The target is a PA2169 family four-helix-bundle protein from a Bacteroidota bacterium: MKNKEVISDVNHLLEVCNERIKGYQNAAKNVKDVELKSVFEKYAQQTKKFEEELLPFSDYSSAEEAGTRVIGDTWRVWMDMKAALTDGSRDSMVNACISGEKNAISNYEDTLEDDLPSDLRSILERQLSEIKSAYNHIKTFES

The starting design is a 67-residue minibinder: SKPRIRWEIEVAQDLLDLVRKVDERTADRLRSIYDEILRKAAEGADEEVEELLREFFQVAKEFKASQ

Predicted complex (target, then binder):
């Protein structure tokens, strides 16, 4: 039987992943730069793979059950508003993704401070490393 | 406070600044909610902060839908 605190941690990270997917998908939809669109789509897909790896440690049947926080689609709403109010500015999309990646990194780091099964800890450390690489890649597009 | 709540407050501030440039009435409404968010966060009232953030983002979402 899985520890209740561990399940809560994983369910929380599934919510973070759902939000990251929607954020990157929205950014890809709004940006006109073909290279950036491809980069954003890549990281949405990367995050779907993260969810597949986390799902066995959750009490959900699918990642969609995690949804997002009650506040919902914070990253997506933010991206929609920025796109509309800045006329789809490339710099606005890049900066929002940088901010969202910092949020994802902080949530992973916070979870890794907990006492976790060793197999889950190894998964989270690798996912965090990949998110940090994504963050650094996105930063190269910052003006 | 949790990293997500702190980040969501930062997102709310950015949205408020963006809306201020295009619609003063909506921005005033968002400012009122945002000020209450800050007061409740200072009190450590995390459940109320989450509810107020929900209200804030719903108002922003409705504004976007009206554009």
């Amino acid at each position: 039987m899985k520890n209740k605190e561990v399940i809560s941690d994983v369910n929380h990270l599934l919510e973070v992943c759902n939000e990251r997917i929607k954020g990157y998908q929205n950014a890809a939809k709004n940006v006109k730069d073909v290279e950036l669109k491809s980069v954003f789509e890549k990281y949405a897909q990367q995050t779907k793979k993260f969810e597949e790896e986390l799902l066995p440690f959750s009490d959900y049947s699918s990642a969609e059950e995690a949804g997002t926080r009650v506040i919902g689609d914070t990253w997506r709403v933010w991206m929609d508003m920025k796109a509309a109010l800045t006329d789809g500015s490339r710099d606005s999309m890049v900066n929002a993704c940088i901010s969202g990646e910092k949020n994802a990194i902080s949530n992973y780091e916070d979870t890794l401070e907990d006492d976790l099964p060793s197999d889950l800890r190894s998964i989270l450390e690798r996912q965090l490393s990949e998110i940090k690489s994504a963050y650094n890649h996105i930063k190269t597009f910052e003006s | 406070s949790k990293p997500r709540i702190r980040w969501e407050i930062e997102v709310a501030q950015d949205l408020l600044d963006l809306v201020r440039k295009v619609d003063e009435r909506t921005a005033d409404r968002l400012r009122s909610i945002y000020d209450e968010i800050l007061r409740k966060a200072a009190e450590g009232a995390d459940e109320e902060v989450e509810e107020l953030l929900r209200e804030f983002f719903q108002v922003a979402k409705e504004f976007k839908a009206s554009q």

The site is mostly helical, and the binder meets it with helices 1 and 3. Helix 1 runs from a polar region around target H12, E15, E19 and D110, past target T74 and W78, to target M81 and L85. Helix 3 lies against target I71, T74, D80 and M81.

Every structure and outcome here comes from computation, not experiment. Each candidate adds binder mutations to the reference, the best design so far.

## Candidate 1

P3L replaces a proline resting on target S106 and D110, and L53H replaces a leucine against target I71. The candidate comes out far behind in the prediction, with no reliable placement on the target. Polar histidine may suit the isoleucine poorly, but either mutation could be responsible.

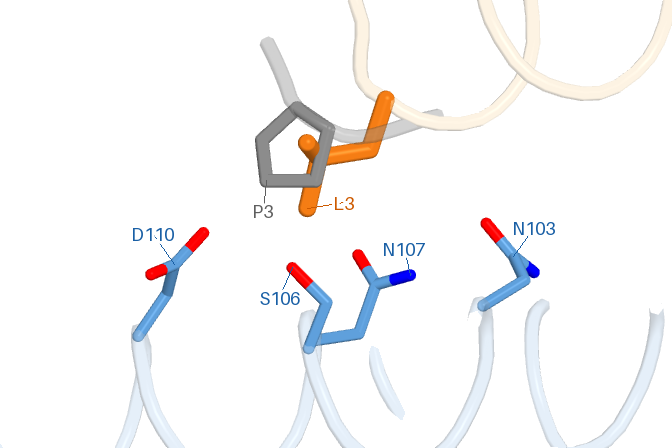
P3L near target S106 and D110, with the old side chain gray, the new one orange and target residues blue. Throughout, dashed lines are the polar contacts of just the one model drawn; the discussion ignores those that don't recur across predictions.

## Candidate 2

W7V shrinks a tryptophan that sits among target T74, W75, W78, G100 and N103 and hydrogen-bonds to target S99. V19F enlarges a valine grazing target M81 and L85. The prediction puts the pair far behind and leaves the binding arrangement uncertain. Valine probably cannot fill the space the indole ring occupies.

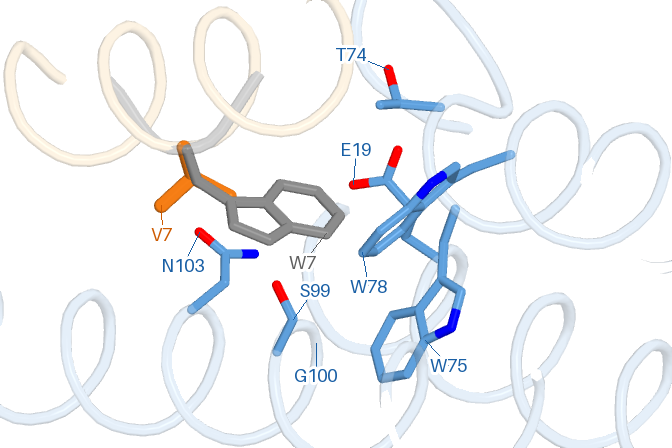
W7V, overlaid on the earlier pose, near target W75, W78 and S99.

## Candidate 3

W7V removes the same ring, now alongside I5P, at a residue skimming target R69, and K61W, at a lysine near the like-charged target R76. This combination comes out behind, without a dependable pose. Any relief of charge repulsion may be outweighed by losing the indole and putting proline into helix 1.

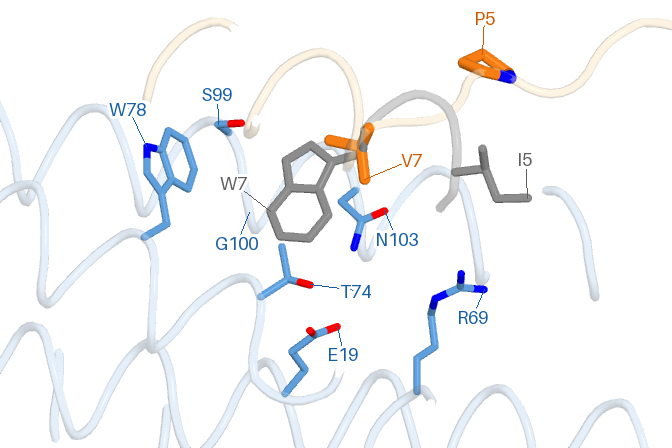
W7V and I5P, overlaid on the earlier pose, near target R69, W78 and S99.

## Candidate 4

W7F puts a smaller aromatic ring beside target W78 and S99, while A60W enlarges an alanine that scarcely reaches target M81. The candidate falls far behind, and its placement is unresolved. Phenylalanine lacks the indole's hydrogen-bond donor, and the new tryptophan may crowd the interface.

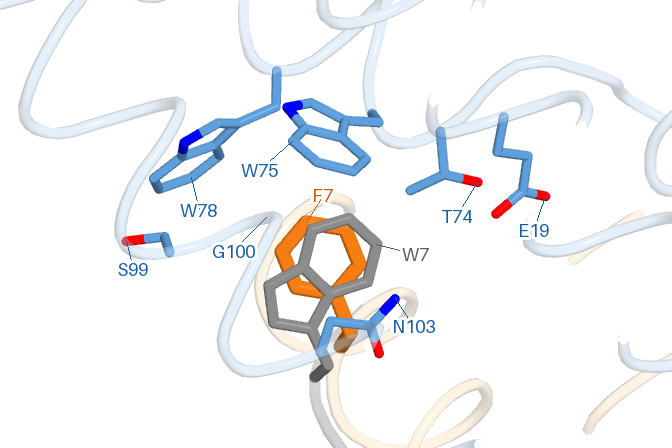
W7F among target T74, W75, W78 and S99.

## Candidate 5

P3T alters the proline on target S106 and D110, and V19F again enlarges the valine near target M81 and L85. The result is about level with the reference. Binder T3 hydrogen-bonds to target D110, and binder F19 meets both hydrophobic residues, but binder F63 loses target M81. Gains and losses may cancel, and neither mutation is kept.

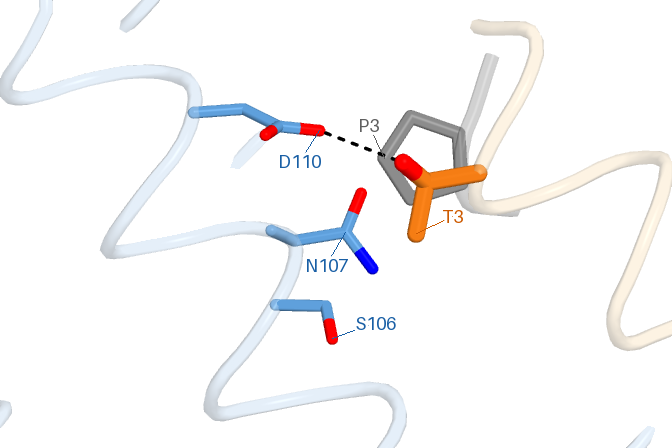
P3T beside target S106, N107 and D110.

## Candidate 6

P3Y brings a large ring to the contact with target S106 and D110, while W7S removes the indole beside target W78 and S99. Together they come out far behind, with no trustworthy pose. Serine is probably too small to substitute for tryptophan, though the tyrosine may also contribute.

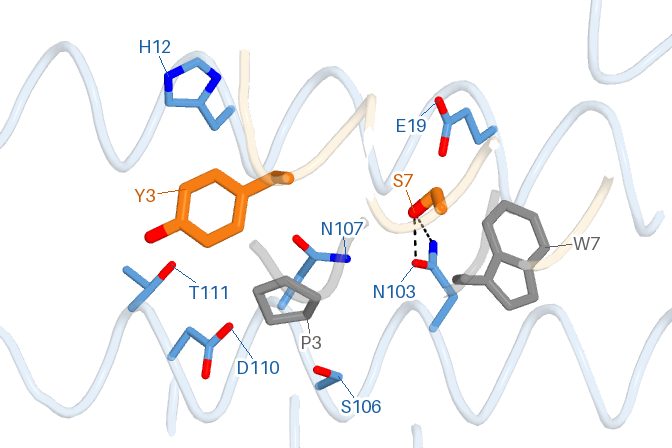
W7S and P3Y near target N103, S106 and D110.

## Candidate 7

R4Y replaces an arginine that forms salt bridges with target E15 and E19 and touches target H12 and R69. E8Y replaces a glutamate hydrogen-bonded to target T74 and close to target E19. L15I reshapes a contact with target W78 and M81.

The candidate comes out ahead and becomes the reference. Binder Y4 still touches target H12 and hydrogen-bonds to target R69. Binder Y8 hydrogen-bonds to target E19 and lies against target I71 and T74, while binder I15 retains only target W78. Removing like-charge pairings at binder positions 4 and 8 plausibly repays the lost salt bridges.

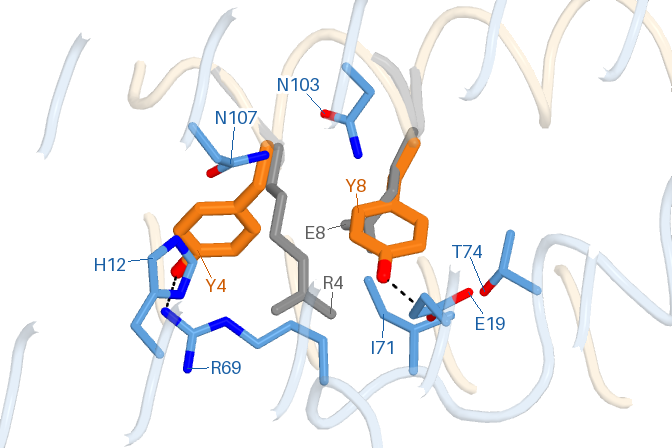
R4Y and E8Y with target H12, E19, R69 and T74.

## Candidate 8

Y8I replaces the tyrosine contacting target E19, I71 and T74, and K64R replaces a lysine against target D80 and M81. The prediction places this pair ahead, so both carry forward. Binder I8 keeps target I71 and T74, while binder R64 forms a salt bridge with target D80 and touches target M81 and A84. Arginine's reach may explain the gain, although its effect is not isolated.

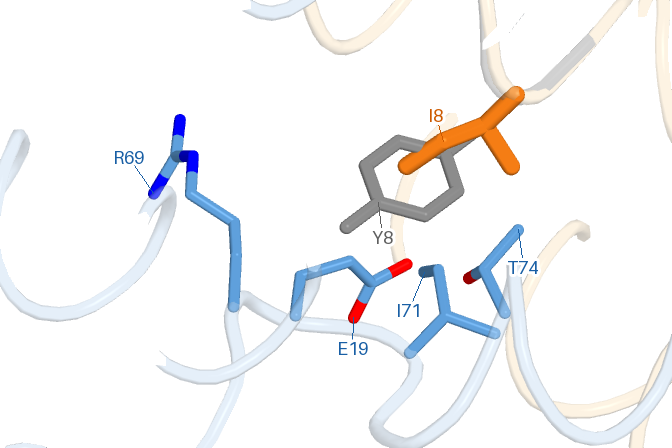
Y8I near target E19, I71 and T74.

## Candidate 9

D14Y removes a hydrogen bond to target W78 and a salt bridge to target K82. L18V shortens another contact with that lysine, and K61L changes a residue now resting on target V77. The candidate lands far behind, with no clear binding arrangement. Losing the aspartate's polar interactions is one plausible cause.

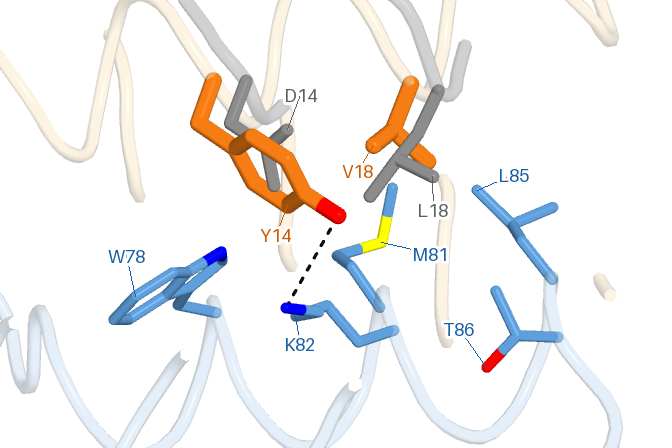
D14Y and L18V near target W78, K82 and L85.

## Candidate 10

Y4G removes the ring on target H12, W7S removes the one by target W78 and S99, and A60G trims a faint contact with target M81. This set comes out far behind and cannot be placed reliably. Lost aromatic packing probably matters, and glycines may also loosen the helices.

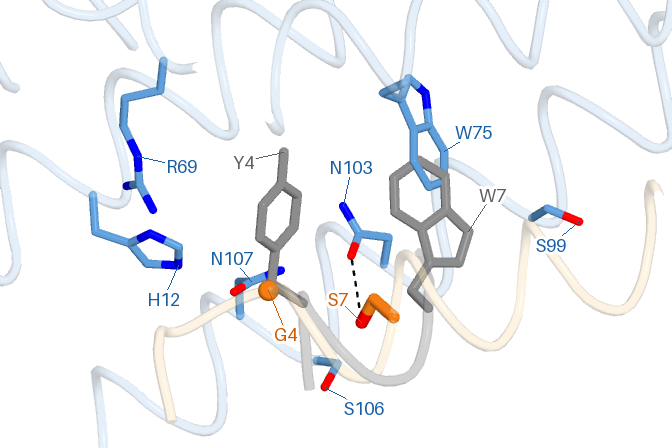
W7S and Y4G near target H12, W75 and S99.

## Candidate 11

P3L changes the proline on target S106, F57N replaces a ring covering target T74 and V77, and A60W adds bulk beside target M81. The prediction leaves them far behind, without a credible pose. Helix 3 may suffer from both lost hydrophobic surface and crowding.

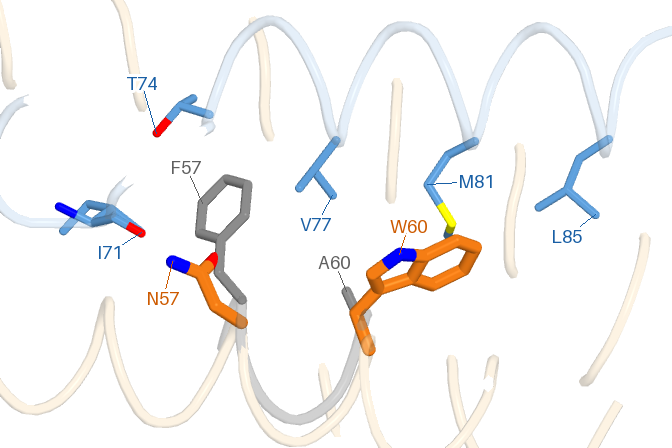
F57N and A60W, overlaid on the earlier pose, near target T74, V77 and M81.

## Candidate 12

S1N replaces a terminal serine hydrogen-bonded to target H12 and N107. I8L alters the contact with target I71 and T74, and L18G removes a side chain touching target K82. The candidate comes out far behind. Binder L8 keeps both partners, but binder N1 has no lasting contact and binder G18 only brushes target L85, making those two the likelier causes.

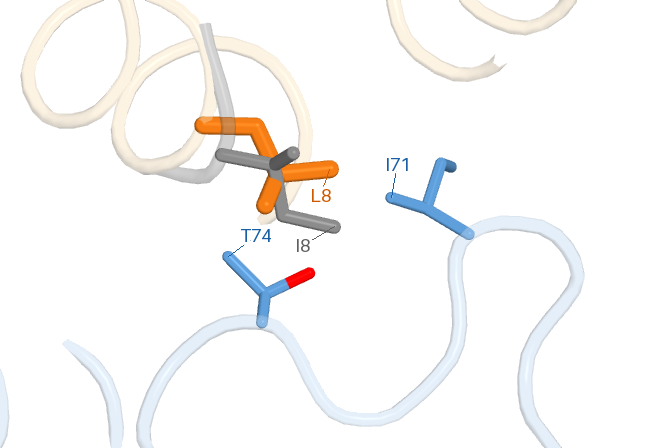
I8L beside target I71 and T74.

## Candidate 13

Y4E replaces the ring on target H12, W7F changes the indole bonded to target S99, and R64L replaces the arginine paired with target D80. The trio finishes far behind. Binder E4 still touches target H12, but binder F7 loses the hydrogen bond and target T74 and W75, and binder L64 cannot form a salt bridge. Added packing around target M81 apparently fails to compensate.

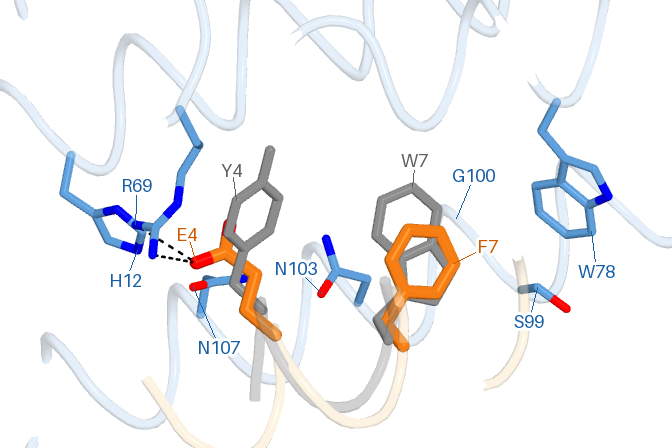
W7F and Y4E near target H12, W78 and S99.

## Candidate 14

I8R replaces the isoleucine on target I71 and T74, V19L lengthens the valine just reaching target M81 and L85, and A27G changes a helix 2 residue with no stable target contact. The candidate comes out far ahead in the prediction, and all three are retained.

Binder R8 hydrogen-bonds to target T74, and binder L19 settles against target M81. Elsewhere, binder Y4 hydrogen-bonds to target E15 and binder K61 pairs with target D73, although binder W7 loses target W78 and binder R64 loses its salt bridge. Fuller packing and a positive charge near the target's acidic patch may both help.

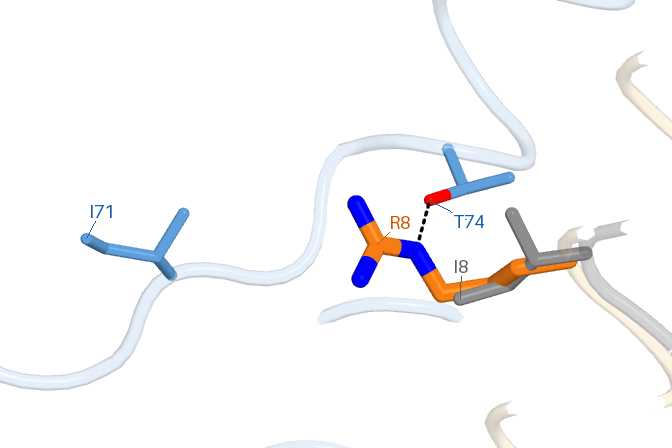
I8R beside target I71 and T74.

## Candidate 15

P3L replaces the proline on target S106 and D110, and A60V enlarges the alanine lightly touching target V77 and M81. This pair moves ahead and becomes the reference. Binder L3 keeps the proline's partners, binder V60 packs against both hydrophobic residues, and binder R64 regains its salt bridge. Valine plausibly fills a small gap, and P3L is evidently tolerated in this setting.

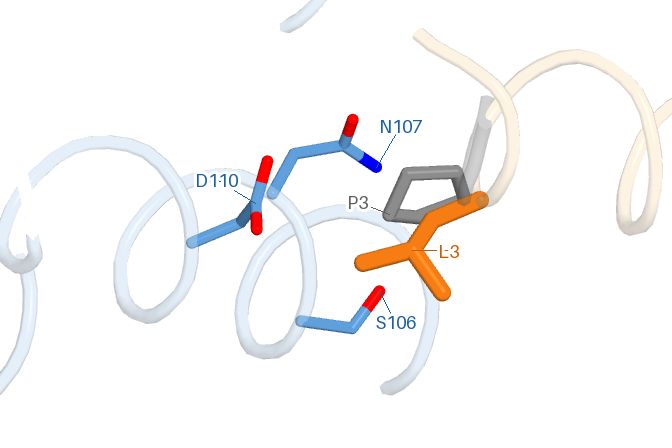
P3L near target S106, N107 and D110.

## Candidate 16

R8T shortens the arginine bonded to target T74, and L19E puts a charge where leucine meets target M81. The prediction sets the candidate far behind. Binder T8 touches target T74 without the hydrogen bond, binder E19 makes no steady contact, and binder W7 loses its bond to the backbone of target S99. Glutamate probably suits the hydrophobic patch poorly, though both mutations may count.

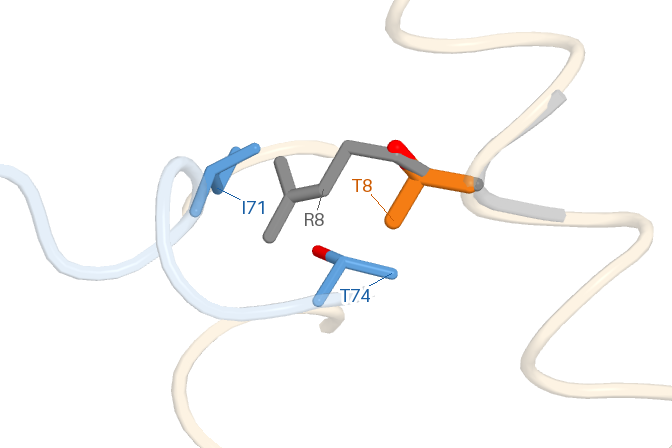
R8T beside target I71 and T74.

## Candidate 17

I5L and E62D change residues with no persistent target contact, while F63W enlarges a ring on target M81. The candidate comes out roughly even, so the reference stands. Binder W63 touches the same methionine and the other two remain unengaged, suggesting that the larger ring adds little.

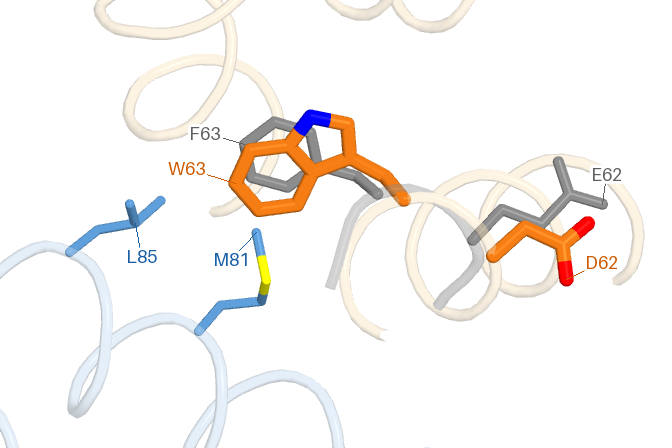
F63W and E62D with target M81 and L85.

## What the predictions favor

The best design is candidate 15, far ahead of the start in the prediction and with a confidently modelled interface. It carries P3L, R4Y, E8R, L15I, V19L, A27G, A60V and K64R: SKLYIRWRIEVAQDILDLLRKVDERTGDRLRSIYDEILRKAAEGADEEVEELLREFFQVVKEFRASQ

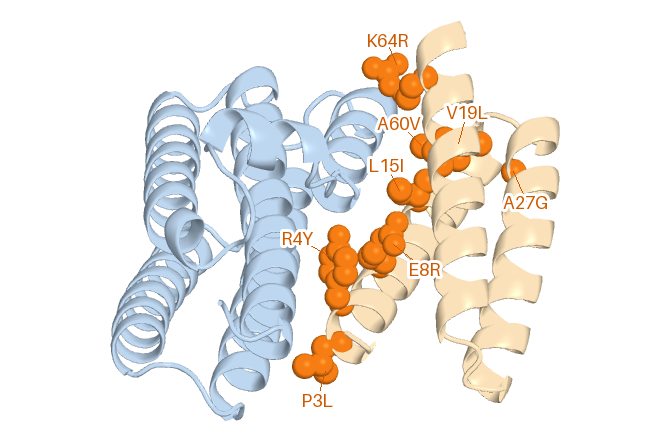
The final complex, with the target pale blue, the binder pale orange and side chains that differ from the start as orange spheres.

On binder helix 1, the predictions favor tryptophan at position 7, which in the final model hydrogen-bonds to target S99 and packs broadly, including against target W75 and W78. Every candidate replacing it falls behind, though always with other mutations present. Nearby, the favored side chains combine packing with hydrogen bonding: tyrosine at 4 by target H12, E15 and E19, arginine at 8 on target T74, and aspartate at 14 by target W78 and K82. Binder S1 adds hydrogen bonds at the chain's end, while position 3 accepts several side chains.

Over target V77, W78, M81 and L85, the predictions favor medium aliphatic residues at binder positions 11, 15, 19, 22 and 60, with aromatic rings at 57 and 63. Positive charges at binder positions 61 and 64 complement target D73 and D80.

The combinations they disfavor include those that shrink binder W7, remove the charge pairing of binder D14, strip positions 4 or 18 to glycine, put polar residues at 19, 53 or 57, or place a side chain as large as tryptophan at 60.